Side-chain replacements in a nanobody modelled against ribosomal protein bS20

The target was small ribosomal subunit protein bS20 from Chlamydiota.

Target sequence: MAEDTAPKAAKKKAVVKVKKPSALKRNLQSEKKRLRNRSYRASVLTSIRAFESSLNQKEAPEAIKTKLNTIYSLMDKGVKKGVYKPQKAARTKARLTARTSK

Starting nanobody (VHH) binder, numbered sequentially along the chain: QVKLEESGGGLVQAGGSLRLSCAASERTDDFDVMAWFRQAPGAEREFVAVINIGIGTTYYADSVKGRFTISRDNAKVTVYLQMNNLKREDTAVYFCAVEDSLVPTEREKDYQYWGQGTQVTVSS

Predicted starting complex, target first:
């Protein structure tokens, strides 16, 4: 359902604008956190890549398990640091573990 | 919420090629897994290909291995499906989908957001 006038100017509600110094400061802080989280995520992805390589090369089960344990720790710490949502970490761990079965 | 925009579908002769694109509208940064599924008339939707955008890991359905290539752009929010040597059985509506984990999955039920689909028709 669409209404050509429907956004009802409400998108232009009486408000608005509000580029305050606080908002700018918050934007800069959010960008700084985003950059730190990017670095953490890159290290996690490197660990996942190493794990996948170990599976493809059919390395010994103990070596694969050690890499999996490292990733579990990184996911749990990533949740604690706010890098990942808990559900994303849980899904990721479950899927990696499922790939070691068989 | 994320919105997915597919493009690149159309009519092509058997043996030809098409390239599909799927772009995620600006949104959360957390979706690293994007996939293509397809649904032929009268059939169940089936997995085609999946990529982890961050590390580039890919998997393909057996029916498309060697002919289709999934890839990503450097900005990591657009995924492509290059389809070569197209066959009549490739005729379908192609859907892109995303899911919130770091590990690719072929299971349709794992995907949280879906595009509207783009029609690919392969004529003889």
């Amino acid at each position: 359902m669409a209404e050509d006038t429907a956004p009802k100017a409400a998108k232009k509600k009486a408000v608005v604008k509000v580029k305050k110094p606080s908002a700018l400061k918050r934007n800069l802080q959010s960008e700084k956190k985003r950059l730190r989280n990017r670095s953490y995520r890159a290290s996690v992805l490197t660990s996942i890549r190493a794990f996948e390589s170990s599976l493809n090369q059919k390395e010994a089960p103990e070596a694969i398990k050690t890499k999996l344990n490292t990733i579990y720790s990184l996911m749990d710490k990533g949740v604690k640091k706010g890098v990942y949502k808990p559900q994303k970490a849980a899904r990721t761990k479950a899927r990696l573990t499922a790939r070691t079965s068989k | 919420q994320v919105k997915l925009e597919e493009s690149g579908g159309g009519l092509v002769q058997a043996g030809g090629s098409l390239r599909l694109s799927c772009a995620a509208s600006e949104r959360t940064d957390d979706f690293d897994v994007m996939a293509w599924f397809r649904q032929a008339p009268g059939a169940e939707r089936e997995f085609v290909a999946v990529i982890n955008i961050g590390i580039g890991t890919t998997y393909y359905a057996d029916s498309v291995k060697g002919r289709f290539t999934i890839s990503r752009d450097n900005a990591k929010v657009t995924v492509y499906l290059q389809m070569n040597n197209l066959k009549r059985e490739d005729t379908a509506v192609y859907f892109c989908a995303v899911e919130d984990s770091l590990v690719p999955t072929e299971r349709e039920k794992d995907y949280q957001y879906w595009g509207q689909g783009t029609q690919v028709t392969v004529s003889s």

All structures and binding effects described here were predicted by computation, and none should be taken as an experimental result.

The first mutant combined Ile55→Val in the binder's CDR2 with Leu102→Asn in CDR3, and was predicted to be highly damaging. In the starting design, which served as the template, Ile55 lay against target Leu45 and Arg49. Leu102 sat among target Leu45, Ile48, Met75, Tyr84, Lys88 and Thr92, with a backbone hydrogen bond to Thr92. The mutant could not be placed reliably on the target. A polar amide probably suited this largely hydrophobic pocket poorly, although the shortening at position 55 may also have contributed.

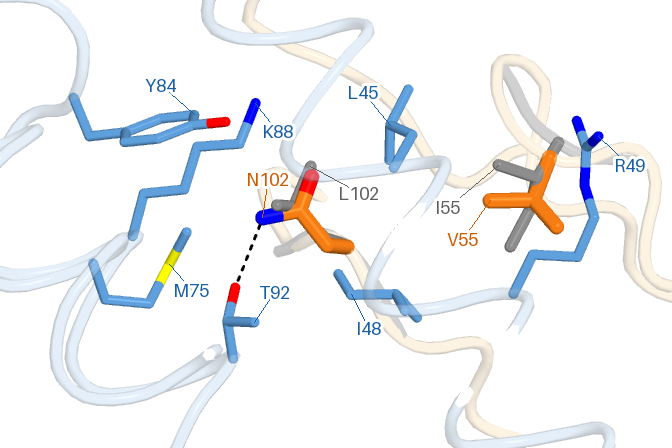
Leu102→Asn and Ile55→Val with target Leu45, Ile48, Arg49, Met75, Tyr84, Lys88 and Thr92, showing old side chains in gray, new ones in orange and target residues in blue. Throughout, dashed lines are the polar contacts of just the one model drawn; only those that persist from model to model count as bonds in the text.

Leu102→Ile, made alone, was expected to hurt binding severely. The contacts of leucine with the pocket gave way to a complex with no dependable geometry. Isoleucine matches leucine in size and hydrophobicity but branches closer to the backbone, so the pocket appeared to select for shape.

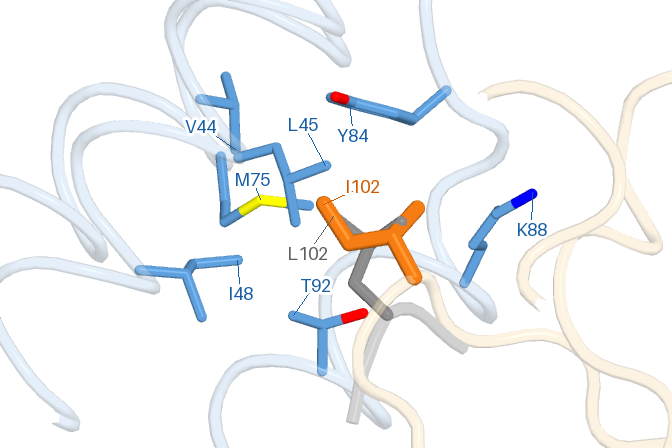
Leu102→Ile with target Leu45, Ile48, Met75, Tyr84 and Thr92.

The CDR3 pair Ser101→Lys and Val103→Trp was predicted to destabilize the complex greatly. Binder Ser101 had touched target Arg91 and hydrogen-bonded to Arg95, while Val103 had rested on Arg95 and Leu96. The binding mode again became uncertain. Lysine may have been repelled by the arginines, or tryptophan may have been too bulky, and the two effects could not be separated.

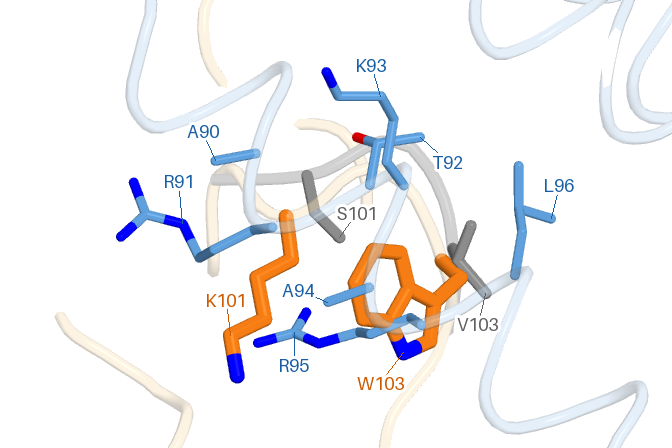
Val103→Trp and Ser101→Lys, overlaid on the earlier design's pose, with target Arg91, Thr92, Arg95 and Leu96.

Thr57→Asn in CDR2, together with Val103→Asp, was predicted to be damaging. Binder Thr57 had only grazed target Glu52, whereas Asn57 hydrogen-bonded to it. Asp103 stayed against Arg95 and Leu96, adding a backbone hydrogen bond to Arg95 and a salt bridge to Arg99, but it also lay near the negative charge of Glu52. That repulsion and the cost of stripping water from a carboxylate may have outweighed the new bonds, though neither replacement was tested alone.

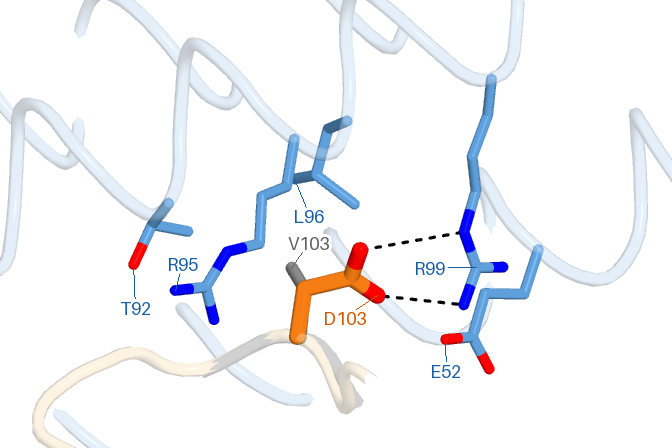
Val103→Asp with target Glu52, Arg95, Leu96 and Arg99.

With Val103→Ile as the only change, the prediction was advantageous. Isoleucine kept the contacts of valine with target Arg95 and Leu96 and reached further, to Ile48 and Arg99. Its extra carbon probably filled space between the target's helices without adding charge or much bulk. This mutant became the template.

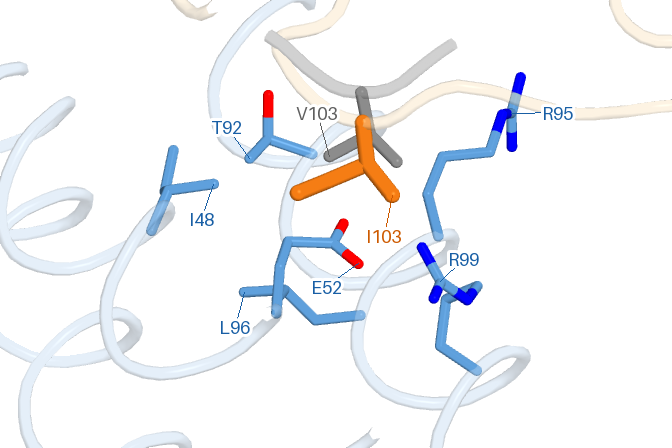
Val103→Ile with target Ile48, Arg95, Leu96 and Arg99.

Combining Tyr59→Leu in CDR2 with Leu102→Ile was expected to hurt considerably. Binder Tyr59 had hydrogen-bonded to target Glu52 and Arg99 and leaned on the latter, but Leu59 made no lasting contact. Ile102 still touched Met75, Tyr84 and Thr92, while losing Ile48, Lys88 and the backbone bond to Thr92. Binder Ile55 also separated from Ile48 and Arg49, and Ser101 from Arg91. Since Leu102→Ile had been very damaging in the earlier template, it could plausibly account for much of the loss.

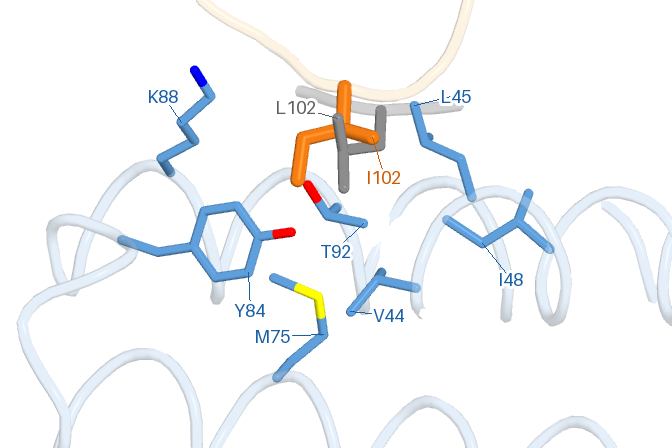
Leu102→Ile with target Ile48, Met75, Tyr84, Lys88 and Thr92.

The single CDR3 replacement Asp110→Ser was predicted to destabilize the complex. Aspartate had lain against target Arg95 and formed a salt bridge with it, whereas serine made only a backbone hydrogen bond to Arg91. Elsewhere, binder Ile103 gained a backbone bond to Arg95 and Tyr59 lost its bond to Glu52. A neutral side chain apparently could not substitute for the charge pairing on this basic helix.

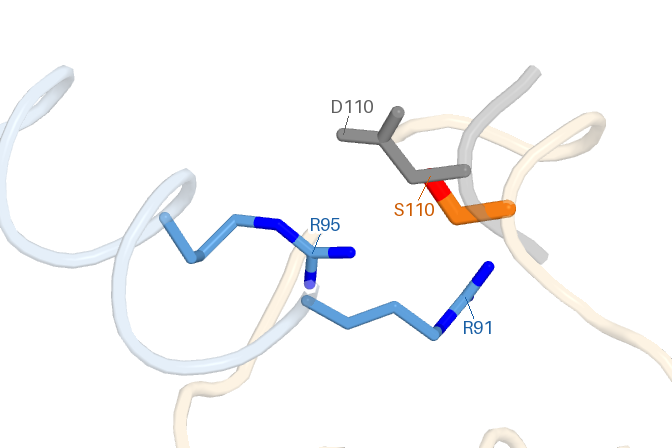
Asp110→Ser with target Arg91 and Arg95.

A mutant carrying Leu102→Val and Asp110→Glu was predicted to be strongly damaging. Val102 touched target Leu45, Ile48 and Thr92 and kept the backbone bond, but no longer reached Met75, Tyr84 or Lys88. Glu110 formed salt bridges with Arg91 and Arg95, while the bridge from binder Asp100 to Lys88 disappeared, as did the contacts of Ile55 with Ile48 and Tyr59 with Glu52. An underfilled pocket seemed the likelier cause, although the effect of glutamate alone remained unknown.

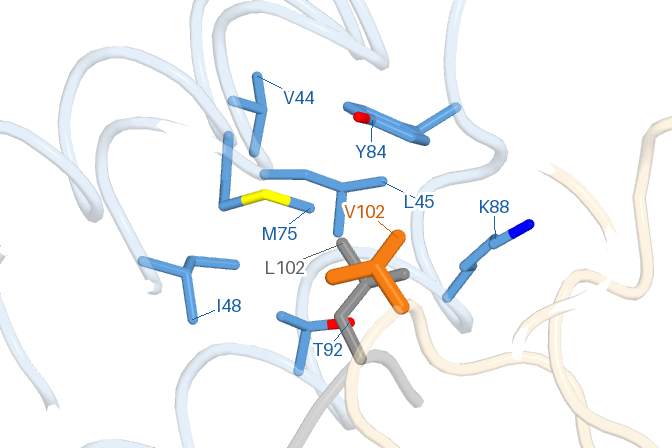
Leu102→Val with target Leu45, Ile48, Met75, Tyr84 and Thr92.

In CDR1, Asp30→Glu was predicted to be tolerated, with essentially no change in binding. Both residues made a backbone hydrogen bond to target Lys88, which probably explained why the length of the acidic side chain mattered little. The template retained Asp30.

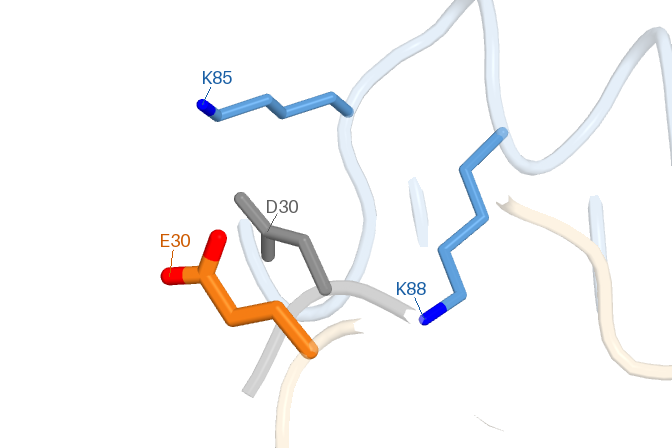
Asp30→Glu with target Lys85 and Lys88.

Leu102→Ala was expected to hurt binding badly. Leucine had reached target Ile48, Met75, Tyr84, Lys88 and Thr92, but with alanine the nanobody found no well-defined position. A methyl group presumably left most of the pocket empty, in line with the other evidence that leucine's size and shape anchored the loop.

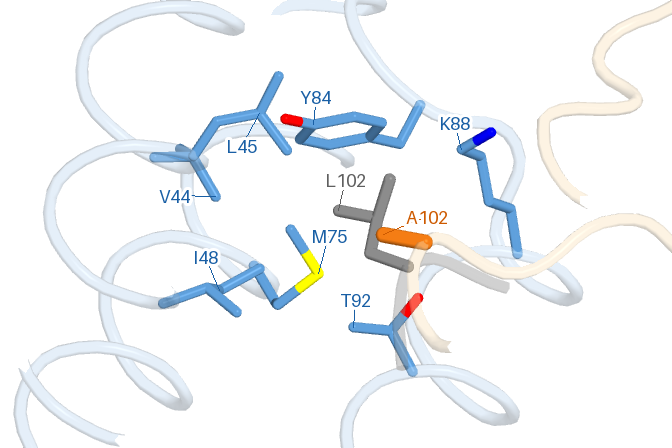
Leu102→Ala with target Ile48, Met75, Tyr84, Lys88 and Thr92.

Ile53→Thr in CDR2 and Glu99→Asp in CDR3 were together predicted to stabilize the complex. Binder position 53 had no persistent contact with the target before or after. Asp99 preserved the salt bridge that glutamate had made with target Arg95, and binder Asp110 gained a backbone hydrogen bond to the same arginine. These small differences did not clearly explain the gain, and neither replacement could be credited individually. Both were carried into the template, joining Ile103.

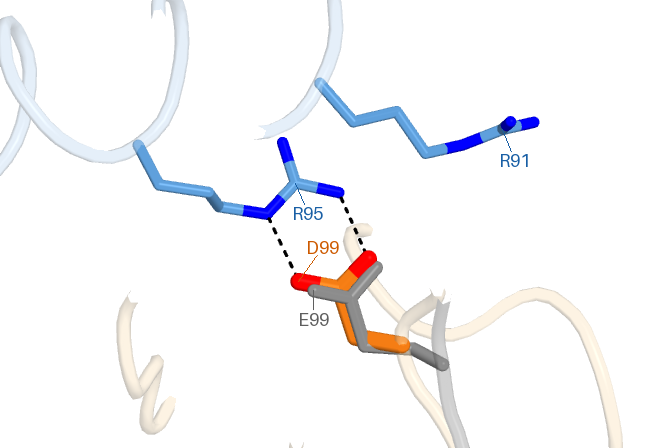
Glu99→Asp with target Arg91 and Arg95.

For Asp110→Arg, the predicted result was a large destabilization. The new side chain still touched target Arg95, but the salt bridge and backbone hydrogen bond were gone, and positive charges now faced each other. Contact with target Thr92 also shifted from binder Ser101 to Ile103. Exchanging attraction for repulsion probably explained why this replacement cost more than serine had in the previous template.

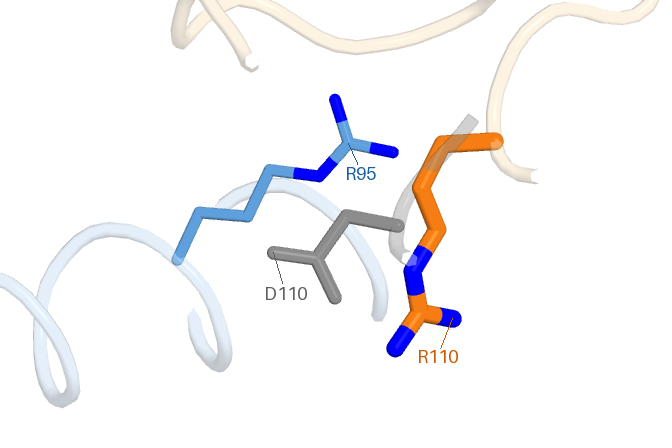
Asp110→Arg with target Arg95.

Gly56→Asp in CDR2, paired with Ser101→Ala, was expected to hurt. Neither residue at binder position 56 engaged the target steadily. Ser101 had touched target Arg91 and Thr92, whereas Ala101 touched Arg91 and Arg95. Binder Asp99 gained a salt bridge to Arg91 and Ile103 a backbone bond to Arg95, but Asp100 lost its bridge to Lys88. Removing the serine hydroxyl or the flexibility of glycine may have disturbed the loops, but the contacts did not identify the cause.

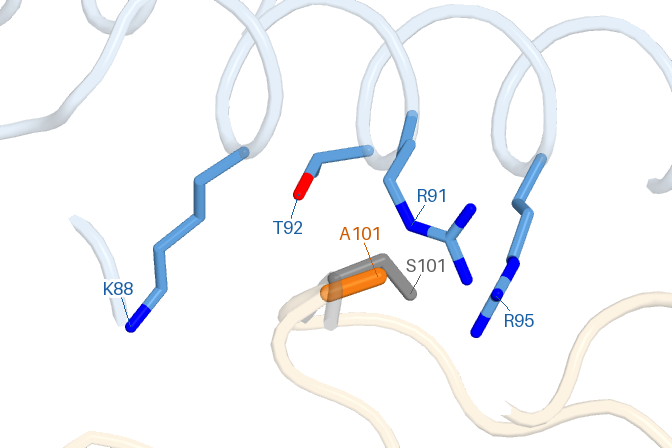
Ser101→Ala with target Lys88, Arg91, Thr92 and Arg95.

Tyr59→Glu was predicted to be tolerated, leaving binding about the same. The hydrogen bonds from tyrosine to target Glu52 and Arg99 gave way to a salt bridge with Arg99. Binder Thr57 took up a hydrogen bond to Glu52, and Asp99 and Asp110 both gained interactions with Arg91. One polar arrangement seemed to compensate for the other, and Tyr59 remained in the template.

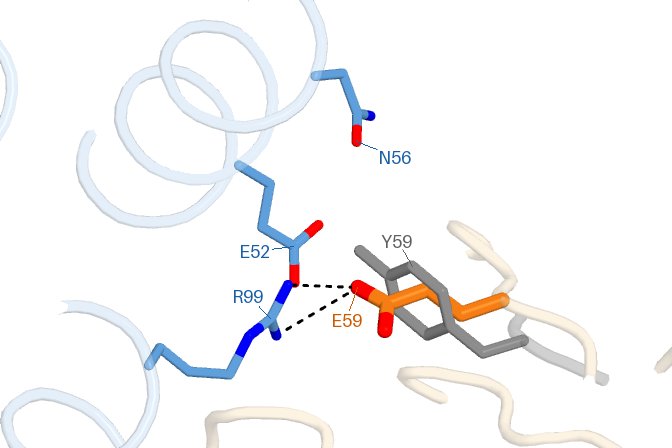
Tyr59→Glu with target Glu52, Asn56 and Arg99.

The combination of Tyr59→Ile and Asp110→Lys was predicted to be damaging. Ile59 lost the bonds to target Glu52 and Arg99 and, like leucine earlier, stayed out of regular contact. Lys110 lay against Arg95 without the former salt bridge or backbone bond. Binder Ser101 and Ile103 gained hydrogen bonds to Arg95, while Ser101 moved off Thr92. Both replacements removed polar interactions, so either could have contributed.

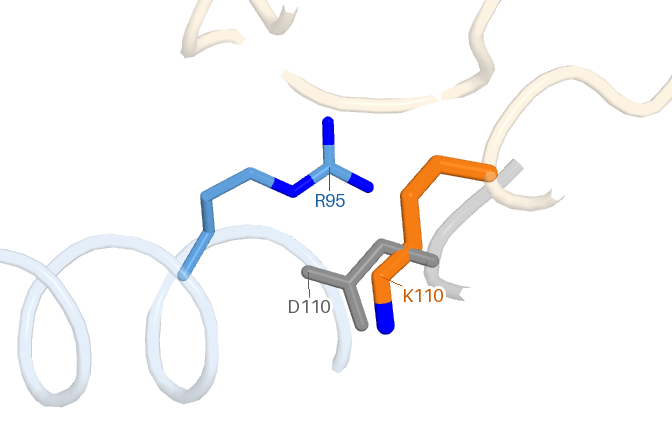
Asp110→Lys with target Arg95.

Thr105→Asn in CDR3 was expected neither to help nor to hurt appreciably. Asparagine rested against target Arg95 as threonine had, although binder Ser101 lost contact with Thr92. Either small polar residue appeared adequate here, and the template kept Thr105.

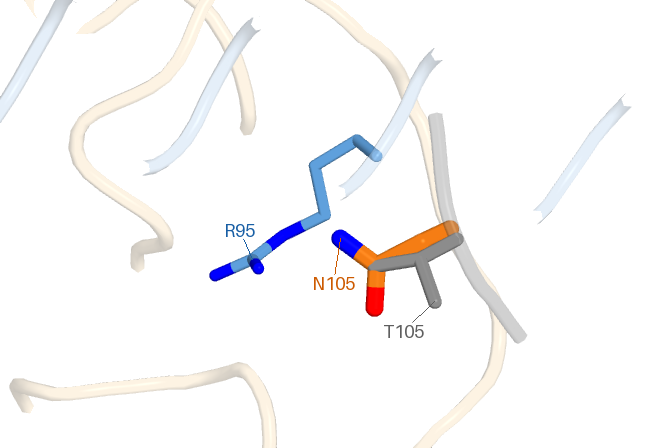
Thr105→Asn with target Arg95.

The best design overall carried Ile53→Thr, Glu99→Asp and Val103→Ile. It was predicted to bind far better than the starting nanobody, and its interface was modelled with confidence.

Final sequence: QVKLEESGGGLVQAGGSLRLSCAASERTDDFDVMAWFRQAPGAEREFVAVINTGIGTTYYADSVKGRFTISRDNAKVTVYLQMNNLKREDTAVYFCAVDDSLIPTEREKDYQYWGQGTQVTVSS

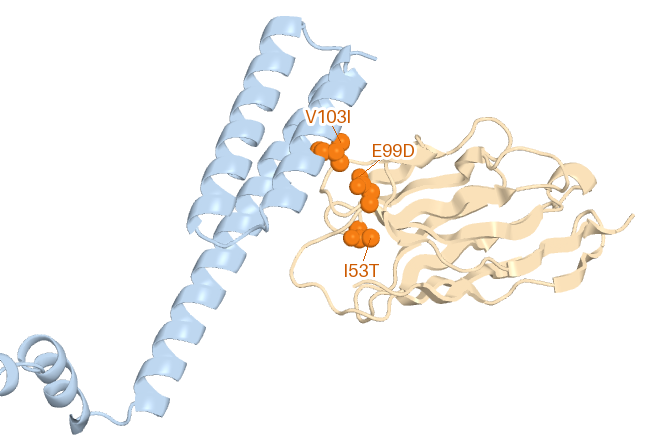
The whole final complex, with the target in pale blue, the binder in pale orange and the side chains that differ from the start as orange spheres.

The predictions for this target favored a closely fitted hydrophobic anchor surrounded by acidic and polar residues, mostly from CDR3. Binder position 102 called for leucine, which occupied the pocket of target Ile48, Met75, Tyr84, Lys88 and Thr92 and bonded to Thr92 through its backbone. Isoleucine and alanine were each very damaging alone, as were the paired mutants containing valine or asparagine. Position 103 favored isoleucine over valine against Ile48, Arg95 and Leu96, while aspartate and tryptophan appeared only in unfavorable pairs. Binder Phe31 and Ile55 extended the hydrophobic contact to target Leu45.

Around this anchor, the favored design met the basic target helix with negative charge: binder Asp99 and Asp110 paired with Arg95, and Asp32 and Asp100, which were never varied, paired with Lys88. Position 110 favored an acidic residue over a neutral or basic one. Position 59 accepted tyrosine or glutamate as a partner for target Arg99, whereas aliphatic residues lost that contact. Serine remained the best-supported choice at 101, and positions 30 and 105 tolerated conservative replacements. The main changes to avoid, on these predictions, were reshaping Leu102, placing positive charge beside target Arg95, and trading hydrophobic fit for additional polar bonds.